Mutating a minibinder against a PRC-barrel protein

The target was a PRC-barrel domain-containing protein from Pseudonocardia, possibly just one domain of the full protein. Its binding site combined a glycine-rich loop, a charged helix and a largely nonpolar stretch of loop and strand.

Target sequence: MDTGDQVPRLLRATAYSGGGRRIGPIAAVYVDETDRPAWVSILVDPADGERLVPLARSWLYPDRRLVVAVIRRAVEEAPVAPSGHLGAEEEDLLFRYYAHVITPASGRVLPAAVVGARLPRATDPAAVRLRRVTAAAVTAHSEGSGALG

The starting minibinder, 92 residues long: SEEVFEKVKEMFKKYASVDIDEEDLKKLVSGIEDIIKDLFKENGSLTFPEVVDKAYEKYKSKYDFDTAEEMTTYTLNAMSKLGLVQMLPFNQ

Predicted complex (target, then binder):
């Protein structure tokens, strides 16, 4: 998977629940140490802040629909995203939250062992794990490289 | 079935955002199971949004769309854990 291609596509997408209802536009993409997208933030309501949703088992369609493996109510009730990066402890909290509300809409429930297999304890637990990327950052970068066309 | 209902009840007690009494919950789960079976019988497969839409249309006098989505989720998850359905990506 080409991580450079996926981030701009995600940032242009709108999130939908597995049941087909619109949740909201993507505000930011959270990439791991290898620049692979792992989470997105969704702007459900501008007054309510951003909600983090895992990209696991999601699907990005050519028509800019990102279908996520969670129900809309779970996203609306999710913890408001912190500013800046997402640490390993914050990611673990979100996995635990979503493990209780993740649907088998794509045919699977995320197992607790998958959360534990993310061995952030092999590195500094307080270290930045996920870097937040926004449309403004991508547009500035893309203007430099997108001129090649 | 009683096995599906018991598993849904466990999920409902732990996770549900809505308050549905046990008798109504049993009826709702049974109704969603029937929708799933009818879709399999007629089409050979189904998608998650098809079940949600039919559940919502059947129960919208009592439950909103988000509740239908949530309860369909619990019911399909329970059926999958019992080996009664096989889940695929929802665009298939």
């Amino acid at each position: 998977m080409d991580t450079g291609d996926q981030v701009p596509r995600l940032l242009r997408a709108t999130a939908y629940s597995g049941g087909g209802r619109r949740i909201g536009p993507i505000a930011a993409v959270y990439v791991d140490e290898t620049d692979r997208p792992a989470w997105v933030s969704i702007l459900v309501d501008p007054a309510d802040g951003e909600r983090l949703v895992p990209l696991a088992r999601s699907w990005l369609y050519p028509d800019r629909r990102l279908v996520v493996a969670v129900i809309r109510r779970a996203v609306e009730e999710a913890p408001v995203a912190p500013s800046g990066h997402l640490g390993a402890e914050e990611e673990d909290l979100l996995f635990r939250y979503y493990a209780h509300v993740i649907t088998p809409a794509s045919g699977r429930v995320l197992p607790a062992a998958v959360v534990g297999a993310r061995l952030p304890r092999a590195t500094d637990p307080a270290a930045v794990r996920l870097r937040r990327v926004t449309a403004a950052a991508v547009t500035a970068h893309s203007e430099g490289s997108g001129a090649l066309g | 079935s009683e096995e599906v209902f018991e598993k849904v009840k466990e999920m409902f007690k732990k996770y549900a955002s809505v308050d549905i009494d046990e008798e109504d919950l049993k009826k709702l789960v049974s109704g969603i199971e029937d929708i799933i079976k009818d879709l399999f019988k007629e089409n050979g497969s189904l998608t998650f949004p098809e079940v949600v839409d039919k559940a919502y249309e059947k129960y919208k006098s009592k439950y909103d769309f988000d509740t239908a989505e949530e309860m369909t989720t619990y019911t399909l998850n329970a059926m999958s854990k019992l080996g009664l359905v096989q889940m695929l990506p929802f665009n298939q």

All structures and outcomes here came from computation, and none was confirmed by experiment. At the start, the binder's fourth helix supplied much of the interface, lying against the target's G19, R21 and I71 to R73. Each round tested one binder mutation against the parent, the best design so far.

Round 1. Y63T was predicted to be tolerated, with no real change. Neither tyrosine nor threonine kept a steady contact with the target from this loop position, so the ring apparently contributed little. The parent stayed.

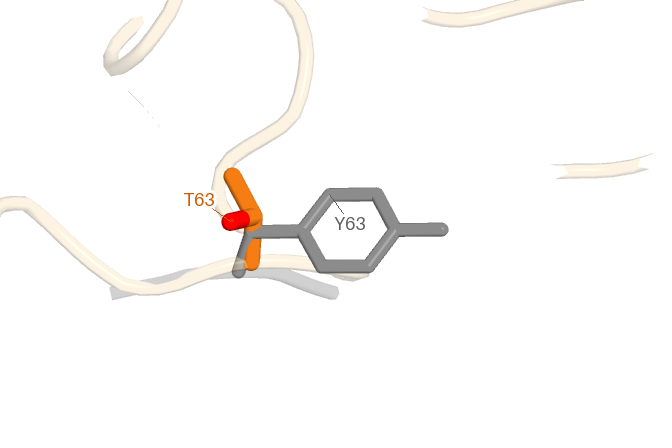
Y63T, with no target residue near enough to draw; close-ups show the old side chain in gray, the new in orange and target residues in blue. In every panel, a dashed line is a polar contact in that particular model; the discussion ignores those that don't recur across predictions.

Round 2. E69R was predicted to be severely damaging and was dropped. From helix 4, the glutamate had hydrogen-bonded to the target's S17 and the backbone of G19 and R72, while resting against G19 and I71. With arginine, the binder could not be placed reliably. A long, positive hydrogen-bond donor probably could not replace a compact acceptor here.

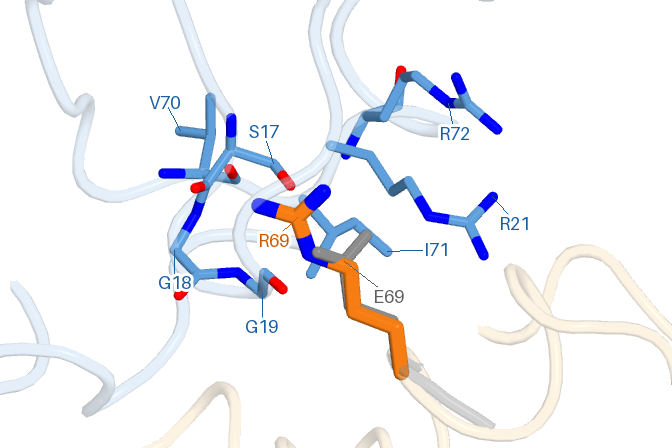
E69R with target residues S17, G19, I71 and R72.

Round 3. The M87E variant was expected to be a stronger binder and became the parent. Methionine, in the binder's strand, had leaned on the target's P104. Glutamate kept that contact and added a salt bridge to R57, the likely source of the gain. Elsewhere, binder S45 met target R108, while binder P49 left target G19.

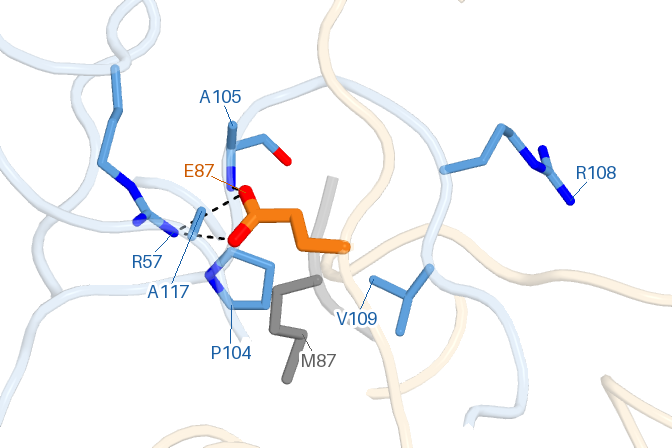
M87E with target residues R57, P104, A105 and R108.

Round 4. F65R was predicted to be highly damaging, so the parent stood. The helix 4 phenylalanine had lain against the target's G19 and R21, whereas the variant had no dependable binding mode. Losing a flat ring and putting a positive charge beside R21 may both have hurt.

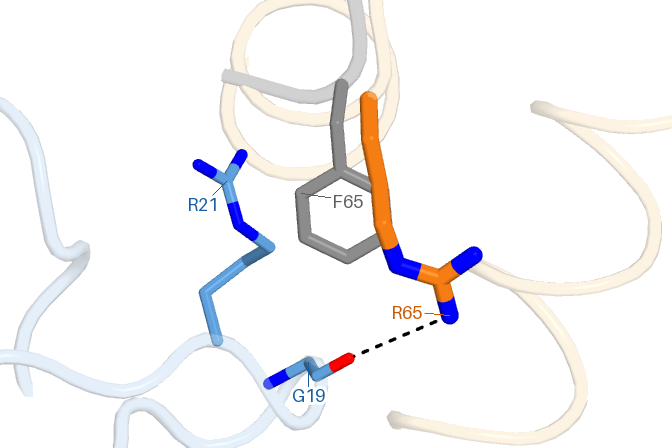
F65R with target residues G19 and R21.

Round 5. L88E was predicted to be advantageous and was carried forward alongside E87. This loop leucine had made a backbone hydrogen bond with the target's R108 and touched L110. Glutamate preserved both and also settled against R108. An acid plausibly suited that positive neighbor, although no salt bridge appeared.

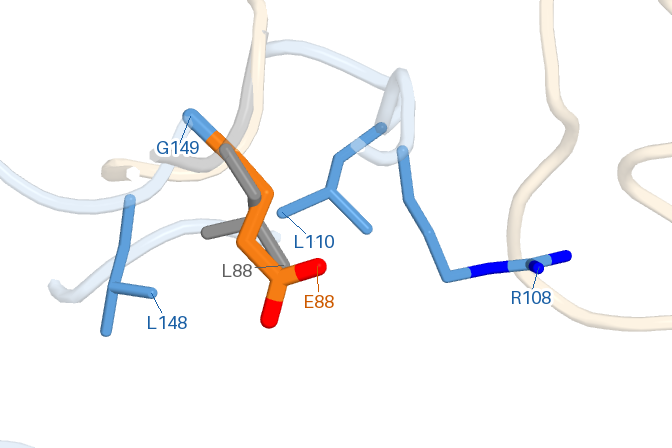
L88E with target residues R108 and L110.

Round 6. P89F gave what was expected to be a weaker binder, and it was discarded. The loop proline had no lasting target contact, while phenylalanine reached the target's R57, and binder Q92 met target W59. Added contacts do not explain a decline, but proline's rigidity may have helped position the binder's E87 and E88.

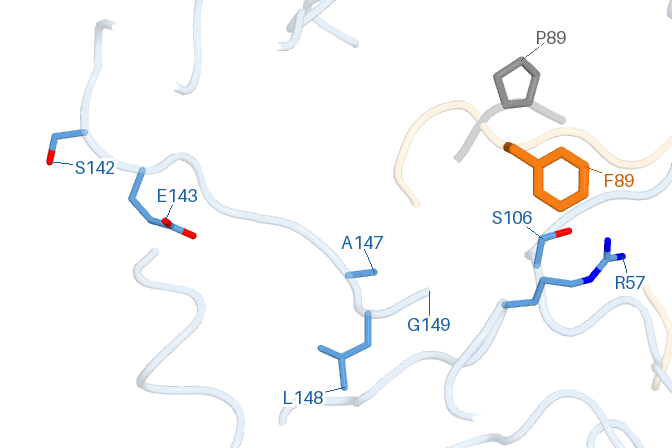
P89F with target residues including R57 and S106.

Round 7. F48L was predicted to be damaging and was not kept. On helix 3, phenylalanine had spanned the target's G18, G19, T103 and P104. Leucine no longer reached P104, and the binder's F65 lost touch with target G19. The broader ring seemed better able to cover both target loops at once.

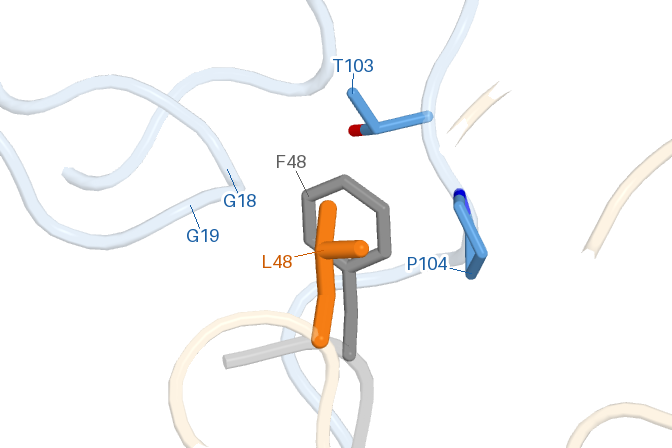
F48L with target residues G18, G19, T103 and P104.

Round 8. L46A was predicted to be tolerated, leaving the parent in place. Alanine retained this loop's backbone hydrogen bond with the target's V109 but gave up leucine's packing against it. The binder's L76 moved onto V109 as its V85 came off, so shifts among neighbors may have compensated.

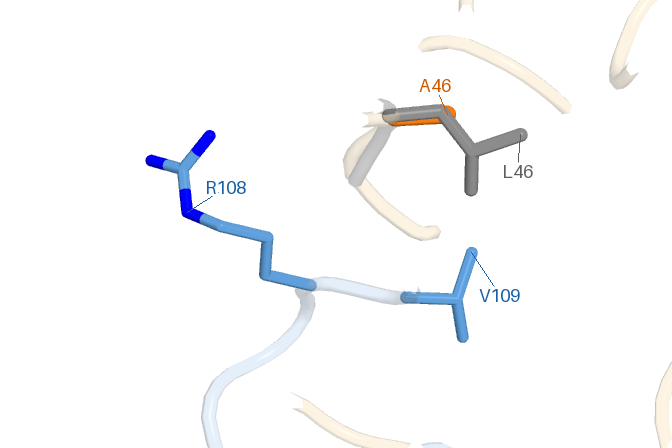
L46A with target residues R108 and V109.

Round 9. With Y74N, the design was expected to be a weaker binder, and the parent remained. The helix 4 tyrosine had only grazed the target's H100 and V101, and asparagine just brushed H100. Such faint contacts hardly account for the result. Perhaps the ring supported the binder's own fold, or asparagine suited the helix poorly.

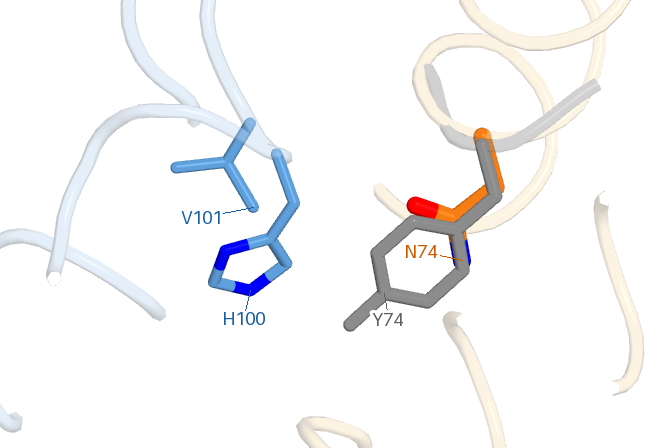
Y74N with target residues H100 and V101.

Round 10. N77D was predicted to be neutral and was not adopted. From helix 4, asparagine had hydrogen-bonded to the backbone of the target's I102, while aspartate, lacking the amide donor, held no steady contact. New bonds from the binder's S45 and E50 to target R108 may have offset the loss.

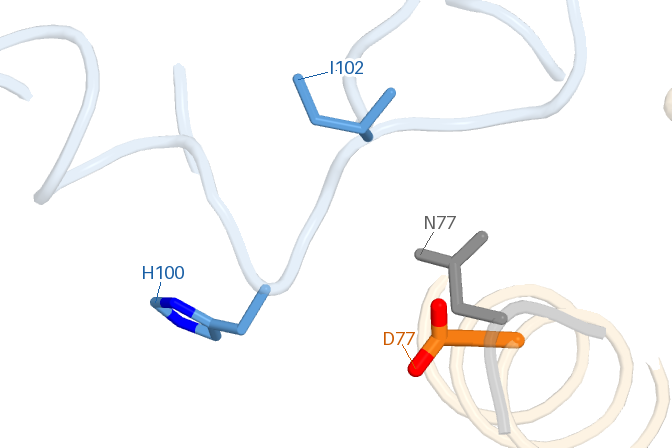
N77D with target residues H100 and I102.

Round 11. L46K was predicted to be damaging and was set aside. Like alanine, lysine kept the backbone bond to the target's V109 and lost the packing, so that loss alone was an unlikely cause. A positive charge near the target's R108 fitted the evidence better, especially as the binder's T47 also lost contact with that arginine.

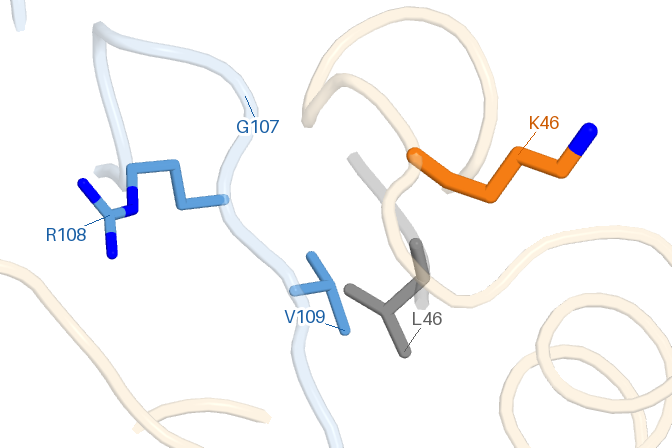
L46K with target residues G107, R108 and V109.

Round 12. The L76F variant was expected to be a far weaker binder and went no further. Leucine, on helix 4, had rested on the target's P104, but phenylalanine left the arrangement of the complex uncertain. The ring may have been too bulky for this space.

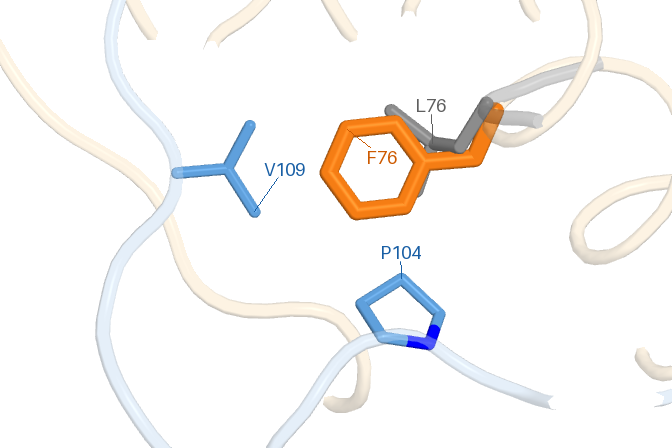
L76F with target residues P104 and V109.

Round 13. E87A was predicted to be severely damaging, so glutamate stayed. In the parent, it formed a salt bridge with the target's R57, touched P104 and hydrogen-bonded to the backbone of A105. Alanine merely skimmed the nearby surface, presumably too short for the packing and unable to supply the polar bonds.

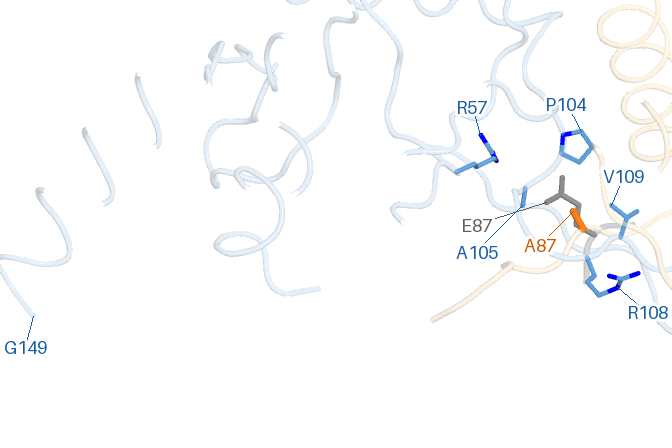
E87A with target residues R57, P104 and A105.

Round 14. E87M, restoring the original residue, was expected to make a much weaker binder and was dropped. Methionine touched the target's P104 but made neither the R57 salt bridge nor the A105 hydrogen bond. Together with alanine, this suggested that the carboxylate mattered more than bulk. The loss exceeded round 3's gain, though E88 was now present.

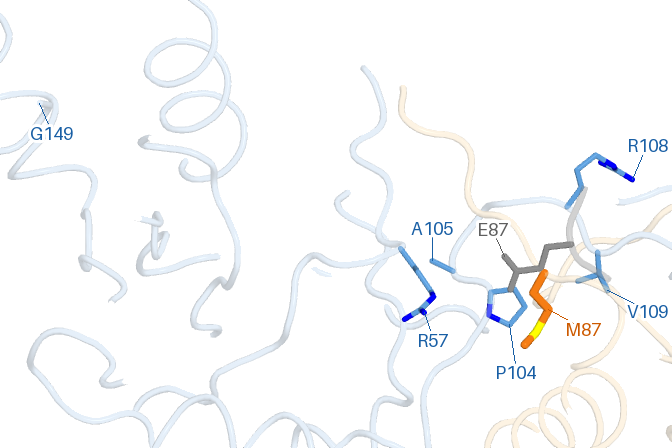
E87M with target residues R57, P104 and A105.

Round 15. T73L was predicted to be advantageous and was kept. The helix 4 threonine had sat against the target's I71, V101 and T103, and leucine extended this to I102. A larger, helix-friendly hydrocarbon probably filled this mostly nonpolar patch better. Elsewhere, binder S45 and E50 gained bonds to target R108 and binder Q86 met target V114, while binder N77 lost its bond to target I102.

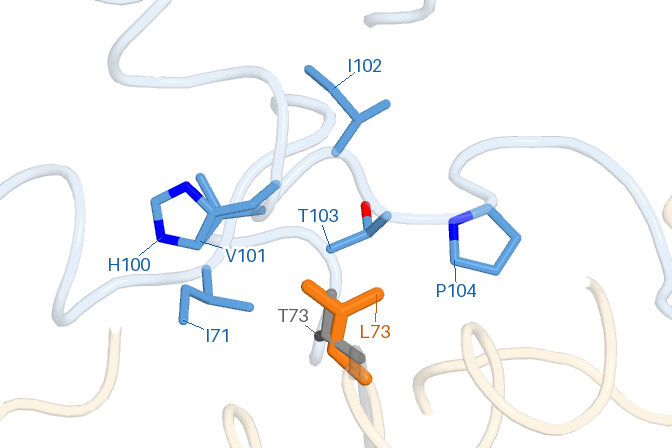
T73L with target residues I71, V101, I102 and T103.

The best design overall carried M87E, L88E and T73L. It was expected to be a much stronger binder than the start, and its interface was modelled with confidence.

Final sequence: SEEVFEKVKEMFKKYASVDIDEEDLKKLVSGIEDIIKDLFKENGSLTFPEVVDKAYEKYKSKYDFDTAEEMTLYTLNAMSKLGLVQEEPFNQ

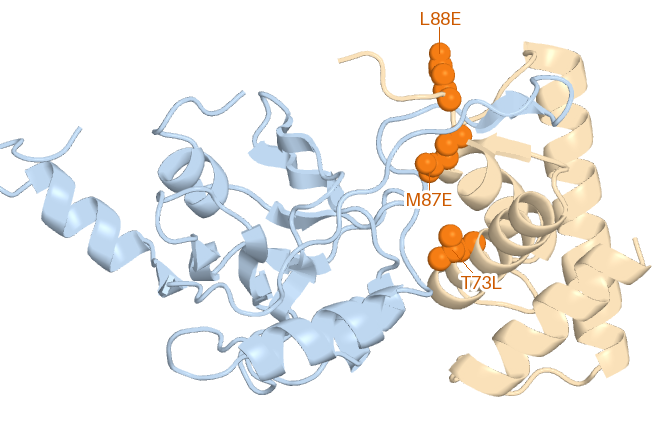
The final complex, with the target in pale blue, the binder in pale orange and the mutated side chains as orange spheres.

For this target, the predictions favored acids at binder positions 87, facing target R57, and 88, beside target R108, with E69 retained for its hydrogen bonds around target S17, G19 and R72. They favored phenylalanine at binder positions 48 and 65, near the glycine-rich loop, and leucine at 73 and 76, against the target's I71 and V101 to P104. Backbone hydrogen bonds from binder residues 46, 84, 86 and 88 also lined the target's R108 to A112.

Binder positions 63 and 77 accepted the substitutions tried, and 46 accepted alanine. The predictions argued against positive charge at 46, 65 or 69, an uncharged residue at 87 and a bulky ring at 76. They also favored keeping the binder's Y74 and P89, even though neither made much contact with the target.